The target is bacteriophage lambda head decoration protein D, from Hyphomicrobiales.

Target sequence: MSLGRQNALQVIHYLRIKVNFNDAGIASGVGKQWLPKGALILGTDVYIGAVFNAATTNVLLVGTVGDANNLIVAAGDVDETAVALTKGIKPTGAALGPLAAPKQVQVTYTQTGTAATAGTATIVIAYVPDNDQ

Starting binder sequence: SPNPSPAQKRQLIRDLQDNIRRLQRRIREYRQEGGDDGEVQAKIAADQRKIRRTRRLIRLLRAML

The two are predicted to dock like this:
């Protein structure tokens, strides 16, 4: 135990999001959990648990509804065709710095060529909320 | 199949090109700060692999336009 008292500290929060290649609406973007206004995204990890196997292209994007769909995870940040954990993906644009408004995380998966029959990803967004919430 | 439209493919290509520029800038910063360091070399190699993958994706998308 700390001696005397413990100062109130920011706690790192996590959104854990799972998507499948065939989730309804995923080609246009599916809304997931919310980030609060003022949240500071520290980084995003993406675990590809089953490879996305469309014949030509497989692109997983993460953003927030109402903004560009790629500000948290951009095309090329992850290899959707290999089982692996990609750590520490940095946000850009409106997702960089404290969020100006509450934002719903949006995940988009697009594919070309012979349609995918598999693909899963687990997305973990680490963030710190604003103390004044 | 939920294939992207030509306009969506063009937008994705622009986004991929922007990401390449960002990765190239990050590689330059790594080289200035400690290009001899094995940990820094691993970061450079990882970004180079991302760039190669991203360029391949651009070529594939362009071939579909």
């Amino acid at each position: 135990m700390s001696l005397g008292r413990q100062n109130a500290l920011q706690v790192i929060h996590y959104l854990r999001i799972k998507v499948n290649f065939n989730d309804a609406g995923i080609a246009s973007g599916v809304g997931k959990q919310w980030l609060p206004k003022g949240a500071l995204i520290l980084g995003t990890d993406v675990y590809i648990g089953a490879v996305f196997n469309a014949a030509t292209t497989n692109v997983l994007l993460v953003g927030t509804v109402g903004d560009a769909n790629n500000l948290i995870v951009a095309a090329g940040d992850v290899d959707e065709t290999a089982v692996a954990l990609t750590k520490g993906i940095k946000p850009t644009g409106a997702a960089l710095g404290p969020l100006a408004a509450p934002k719903q995380v949006q995940v988009t998966y697009t594919q070309t060529g012979t349609a995918a029959t598999a693909g899963t990803a687990t997305i973990v967004i680490a963030y710190v909320p604003d103390n004044d919430q | 199949s939920p294939n992207p439209s030509p306009a969506q493919k063009r937008q994705l290509i622009r986004d991929l090109q922007d990401n390449i520029r960002r990765l190239q800038r990050r590689i330059r910063e790594y080289r200035q700060e400690g290009g001899d360091d094995g940990e820094v070399q691993a970061k450079i190699a990882a970004d180079q692999r991302k760039i190669r993958r991203t360029r391949r994706l651009i070529r594939l998308l362009r071939a579909m336009l």

Every structure and effect described here comes from a computer prediction of the interface, not from measurement.

Q: The first step makes D15L/L16F in helix 1 of the starting binder, which has no reliable docked position and so no known contacts. Is the variant predicted to be a worse binder?

A: No, it is predicted to bind far better. Phe16 rests against target Val59, Ala75 and Gly76, while Leu15 grazes target Leu61, Asn69, Asn70 and Ala75. Losing a charge and adding a ring probably suits this largely nonpolar patch, though the step cannot divide the credit. This variant becomes the parent, the design on which each step builds until another beats it.

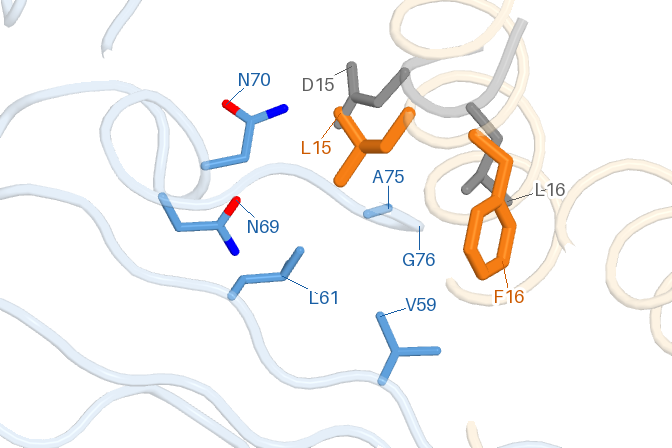
D15L/L16F near target Val59, Leu61, Asn69, Asn70, Ala75 and Gly76, with old side chains gray, new ones orange and target residues blue. Dashes in these pictures mark polar contacts in a single prediction; the discussion ignores those that don't recur across predictions.

Q: Binder Leu60, in helix 2, brushes target Thr56 and Thr57. Is L60F a predicted gain, loss or wash?

A: A large loss, with no dependable placement on the target. The rigid ring may be too bulky beside these threonines.

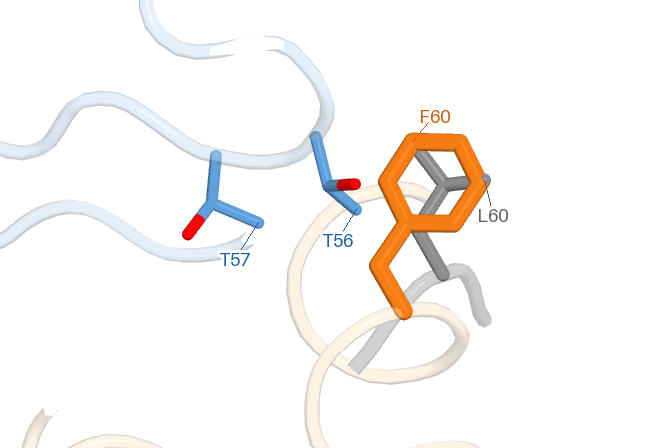
L60F with target Thr56 and Thr57.

Q: Its helix 2 neighbour, binder Leu61, leans on target Thr57. Is L61G predicted to favour binding?

A: No, it is strongly unfavourable, and the docking becomes uncertain. Glycine removes the contacting side chain and probably loosens the helix too.

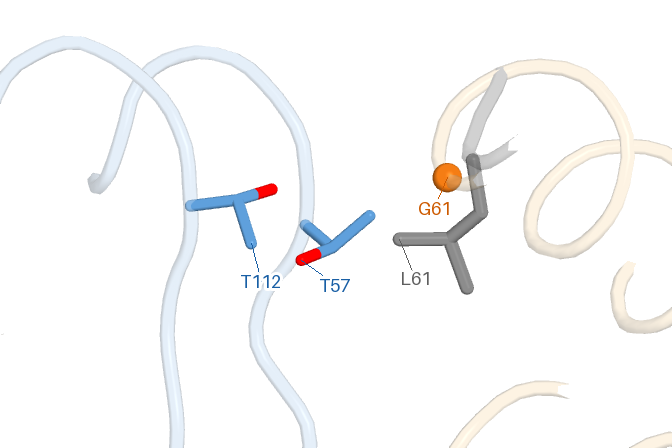
L61G with target Thr57 and Thr112.

Q: In binder helix 2, Lys50 skims target Gly76, Asp77 and Thr86, and Leu60 skims target Thr56 and Thr57. Is predicted binding diminished by K50E/L60Q?

A: Yes, greatly, and no clear binding mode remains. Glu50 may be repelled by target Asp77, and Gln60 makes a nonpolar contact polar. Either could be responsible.

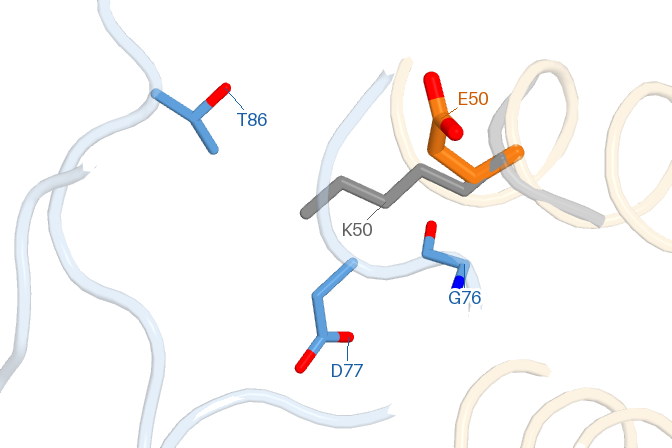
K50E, with the variant overlaid on the parent's pose, beside target Gly76, Asp77 and Thr86.

Q: Binder Phe16 covers target Val59, Ala75 and Gly76. Arg53, in helix 2, forms salt bridges with target Asp79 and Glu80 and a hydrogen bond to the Val78 backbone. Is F16M/R53T expected to bind worse than the parent?

A: Yes, far worse, with no trustworthy arrangement. Threonine lacks the reach and charge for those salt bridges, and methionine lacks the flat ring, so both may contribute.

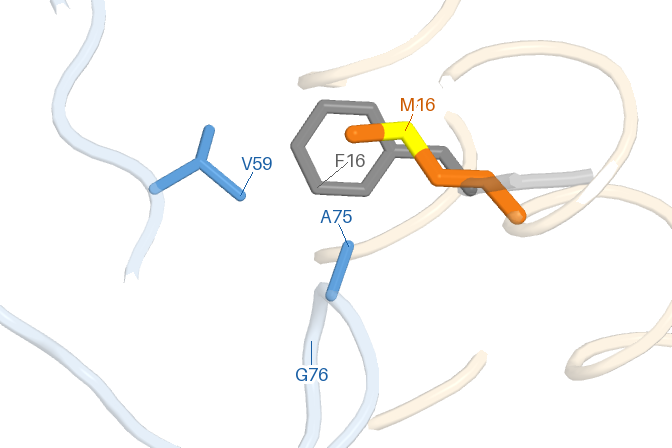
F16M with target Val59, Ala75 and Gly76.

Q: F16M/M64L changes the same ring along with binder Met64, which lies against target Thr56 and Thr112 near the end of helix 2. Is the prediction a gain, loss or wash?

A: A loss. Met16 keeps target Val59 and Ala75 but loses Gly76, and Leu64 keeps only target Thr112. Binder Lys50 and Arg53 move against target Gly76, but Asn19 and Arg22 lose their bonds to target Asp77, and Arg53 its bridge to target Glu80. Since this variant still docks with Met16, R53T probably contributed to the previous result.

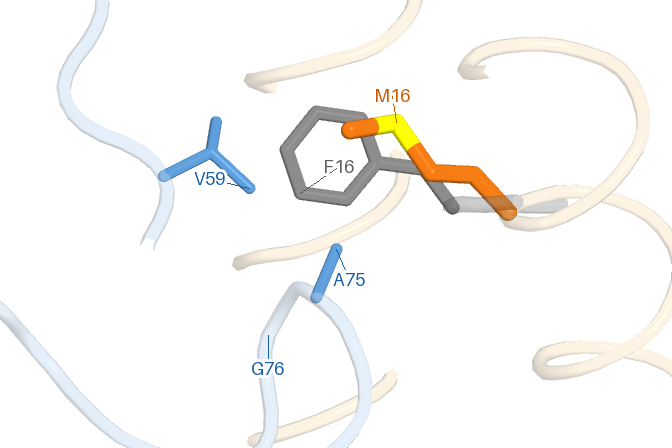
F16M beside target Val59, Ala75 and Gly76.

Q: Binder Leu15 makes only light contact with target Leu61, Asn69, Asn70 and Ala75. Is L15A favourable for predicted binding?

A: No, it is very unfavourable, and the binder has no settled position. Such light contacts do not readily explain the size of the loss, though leucine may shield the edge of the nonpolar patch.

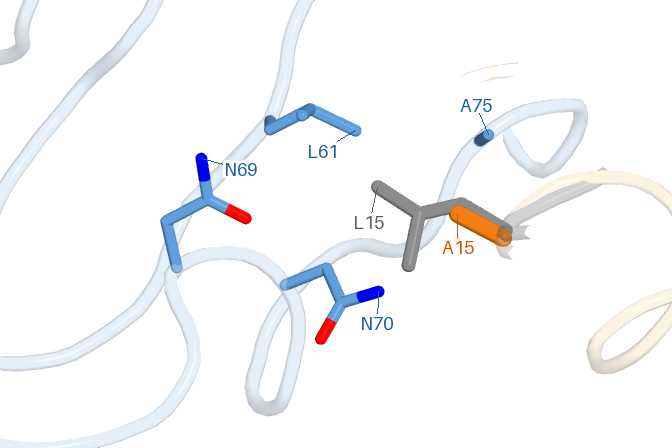
L15A with target Leu61, Asn69, Asn70 and Ala75.

Q: Does F16V, replacing the binder's ring over target Val59, Ala75 and Gly76, diminish predicted binding?

A: Yes, sharply, leaving the docking unresolved. Valine is probably too short to span the patch, and its branch near the backbone suits a helix poorly.

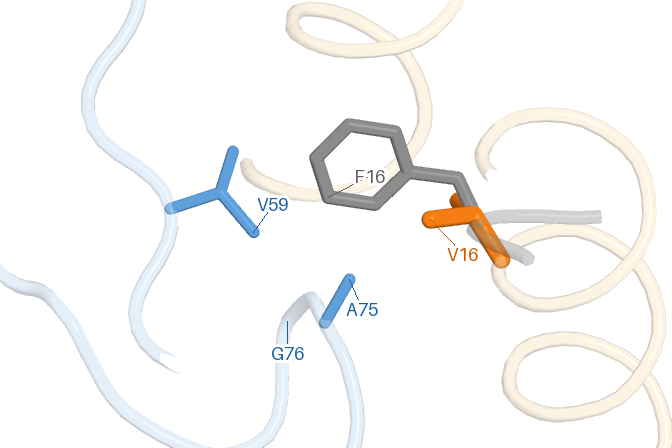
F16V with target Val59, Ala75 and Gly76.

Q: Binder Asn19, in helix 1, touches target Ala74 and hydrogen-bonds to Asp77 and the Ala75 backbone. Met64 meets target Thr56 and Thr112. Is N19G/M64E predicted to make a worse binder?

A: Yes, much worse. Gly19 only grazes target Ala75, and Glu64 hydrogen-bonds to target Thr56 but leaves Thr112. Binder Arg22 and Lys50 find new hydrogen bonds to the target backbone, yet Arg22 loses its bridge to target Asp77 and Phe16 slips off target Gly76. Losing Asn19's bonds is a plausible cause, but the mutations are not separated.

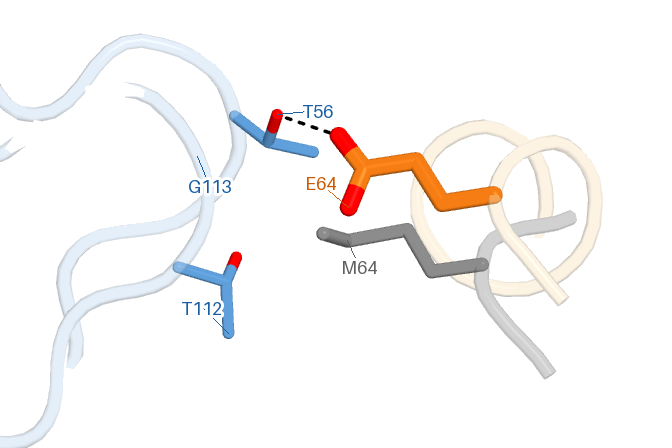
M64E with target Thr56, Thr112 and Gly113.

Q: Binder Ser1, in the opening loop, has no steady target contact, while Met64 sits against target Thr56 and Thr112. Is S1N/M64H a computed gain, loss or wash?

A: A wash, so the parent stays. Asn1 also finds no lasting partner, and His64 retains target Thr56 alone. The contact between position 64 and target Thr112 seems dispensable here.

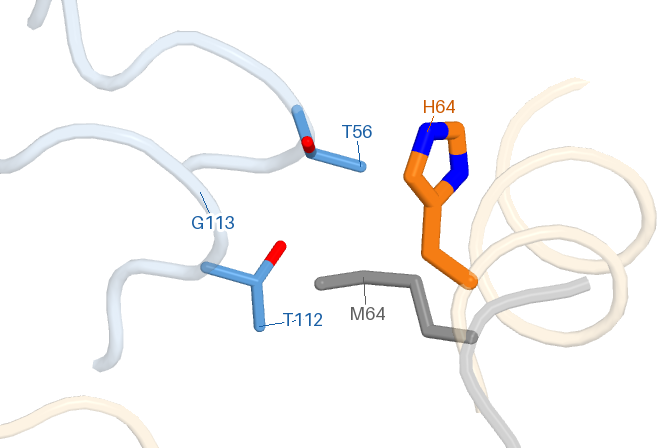
M64H with target Thr56, Thr112 and Gly113.

Q: Would L15I, at the binder leucine that brushes target Leu61, Asn69, Asn70 and Ala75, be expected to help binding?

A: No, it is strongly unfavourable and gives no reliable complex. Isoleucine matches leucine in size but branches closer to the backbone, so shape or helix preference probably matters as well as hydrophobicity.

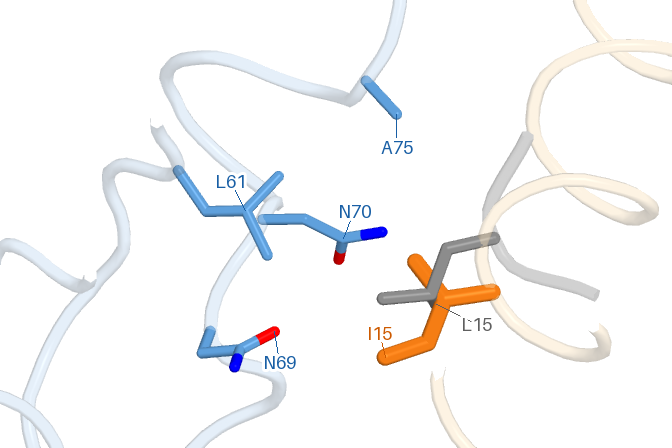
L15I with target Leu61, Asn69, Asn70 and Ala75.

Q: Binder Arg22, in helix 1, forms a salt bridge with target Asp77. Is modelled binding diminished in R22Y?

A: Yes, severely, and the binder's placement becomes unclear. Neutral tyrosine cannot supply the charge pairing that probably helps hold helix 1 in place.

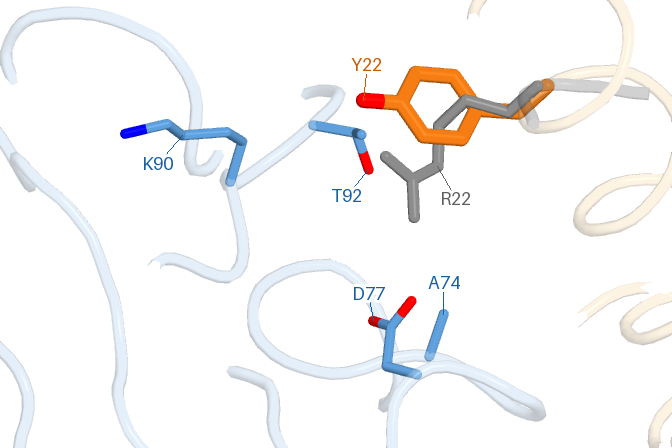
R22Y with target Ala74, Asp77, Lys90 and Thr92.

Q: N19F replaces the binder amide that sits by target Ala74 and bonds to Ala75 and Asp77. Is it predicted to bind worse than the parent?

A: Yes, far worse, without a convincing docked structure. The ring cannot make those hydrogen bonds and may crowd the target loop.

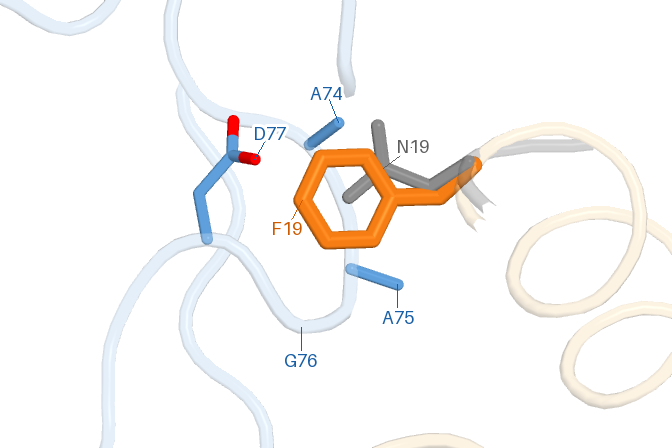
N19F, with the variant overlaid on the parent's pose, beside target Ala74, Ala75, Gly76 and Asp77.

Q: Binder Thr54, in helix 2, just reaches target Gly76. Is T54S a predicted gain, loss or wash?

A: A gain. Ser54 lightly meets target Ala75 as well as Gly76, and binder Leu60 settles more firmly against target Thr56. Removing a methyl group may let helix 2 sit closer. T54S is carried forward into the new parent.

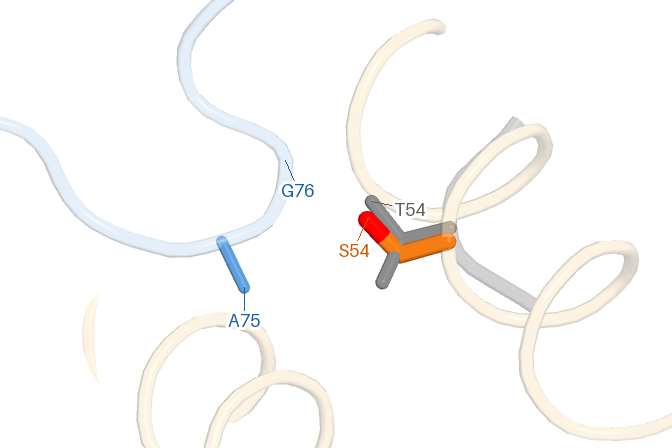
T54S with target Ala75 and Gly76.

Q: F16L restores the binder's original leucine in place of the ring on target Val59, Ala75 and Gly76. Does the prediction favour it?

A: No, it is unfavourable. Leu16 keeps only target Ala75. Binder Arg53 gains a hydrogen bond to the target Gly76 backbone but loses its bridges to Asp79 and Glu80. This isolates a benefit of Phe16, probably its broader coverage. The variant still docks, unlike the start, which suggests that Leu15, Ser54 or both also help.

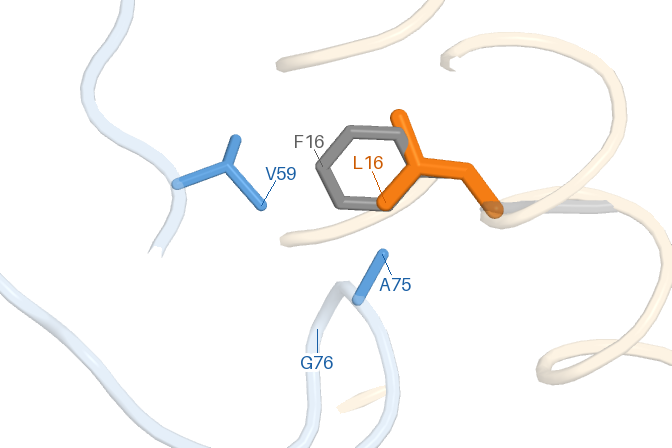
F16L with target Val59, Ala75 and Gly76.

Q: In this parent, binder Ser1 grazes target Ala27 and Gln111. Does S1Q diminish predicted binding?

A: No, it is about the same, and the parent is retained. Gln1 lies more fully against both target residues, but contacts at a presumably flexible chain end may add little.

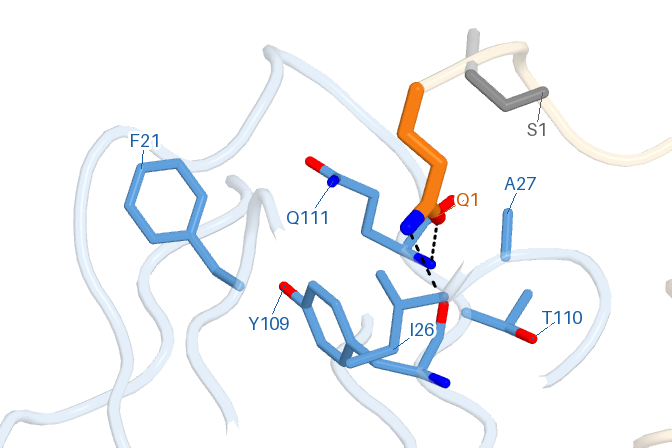
S1Q with nearby target residues, including Ala27, Thr110 and Gln111.

Q: Binder Leu15 skims target Leu61, Asn69, Asn70 and Ala75, and Phe16 covers target Val59, Ala75 and Gly76. Is L15W/F16M expected to be a worse binder?

A: Yes, far worse. Trp15 rests on target Ala68, Asn69 and Asn70, while Met16 holds only target Ala75. Binder Arg53 gains contacts with target Gly76 and Val78 but loses its bridge to Asp79. Binder Leu12 leaves target Thr110, and Asn19 loses its bond to the target Ala75 backbone. Together the mutations seem to shift helix 1 off its seat.

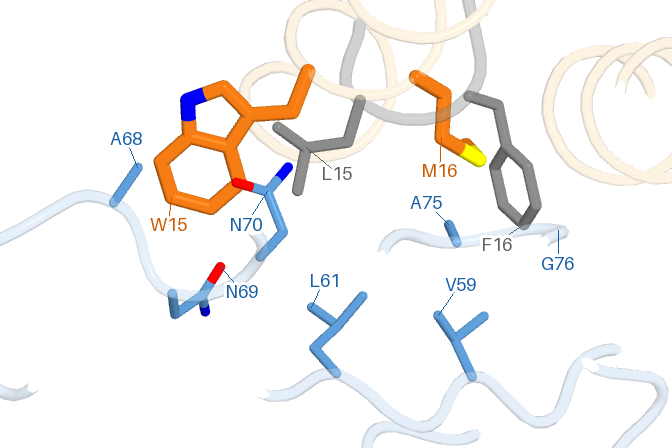
L15W/F16M with target Val59, Leu61, Ala68, Asn69, Asn70, Ala75 and Gly76.

Q: N19V changes the binder asparagine that touches target Ala74 and hydrogen-bonds to Ala75 and Asp77. Is the prediction a gain, loss or wash?

A: A large loss, with no dependable binding mode. Valine is close to asparagine in size, so together with the glycine and phenylalanine variants, this points to the hydrogen bonds as what matters.

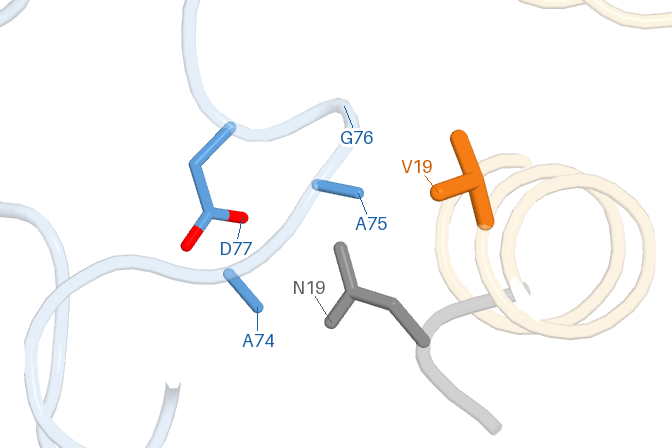
N19V with target Ala74, Ala75, Gly76 and Asp77.

The best design overall is D15L/L16F/T54S, which has a confidently modelled interface and is predicted to bind far better than the start.

Final binder sequence: SPNPSPAQKRQLIRLFQDNIRRLQRRIREYRQEGGDDGEVQAKIAADQRKIRRSRRLIRLLRAML

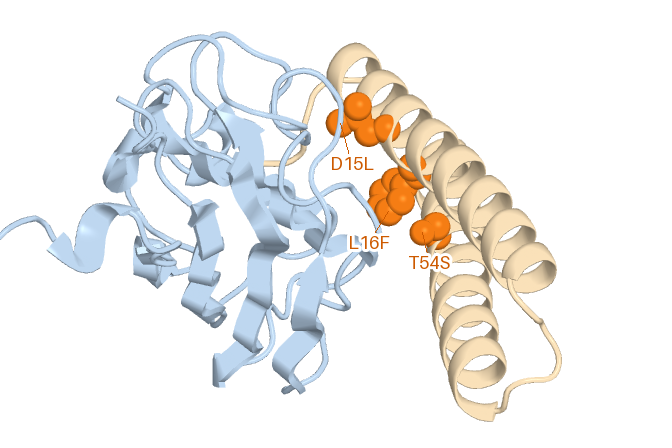
The final complex, with the target pale blue, the binder pale orange and the side chains that differ from the start as orange spheres.

Against this target, the predictions favour a nonpolar centre bordered by polar bonds. In binder helix 1, Phe16 covers target Val59, Ala75 and Gly76, flanked by Leu15 and by Leu12, which meets target Val59 and Thr110. The target's acidic loop is best served by hydrogen-bonding and positive side chains: binder Asn19 and Arg22 for Asp77, and probably Arg53 for Asp79 and Glu80. In helix 2, the predictions favour a small serine at 54 and leucines at 60 and 61 against the target's Thr56 and Thr57. Position 1 is tolerant, and 64 appears to accept histidine.

The predictions argue against smaller side chains at binder position 16, alanine or isoleucine at 15, nonpolar residues at 19, tyrosine at 22, phenylalanine at 60 and glycine at 61. Negative charge near the target's acidic loop is also suspect, though it was tried only alongside another mutation.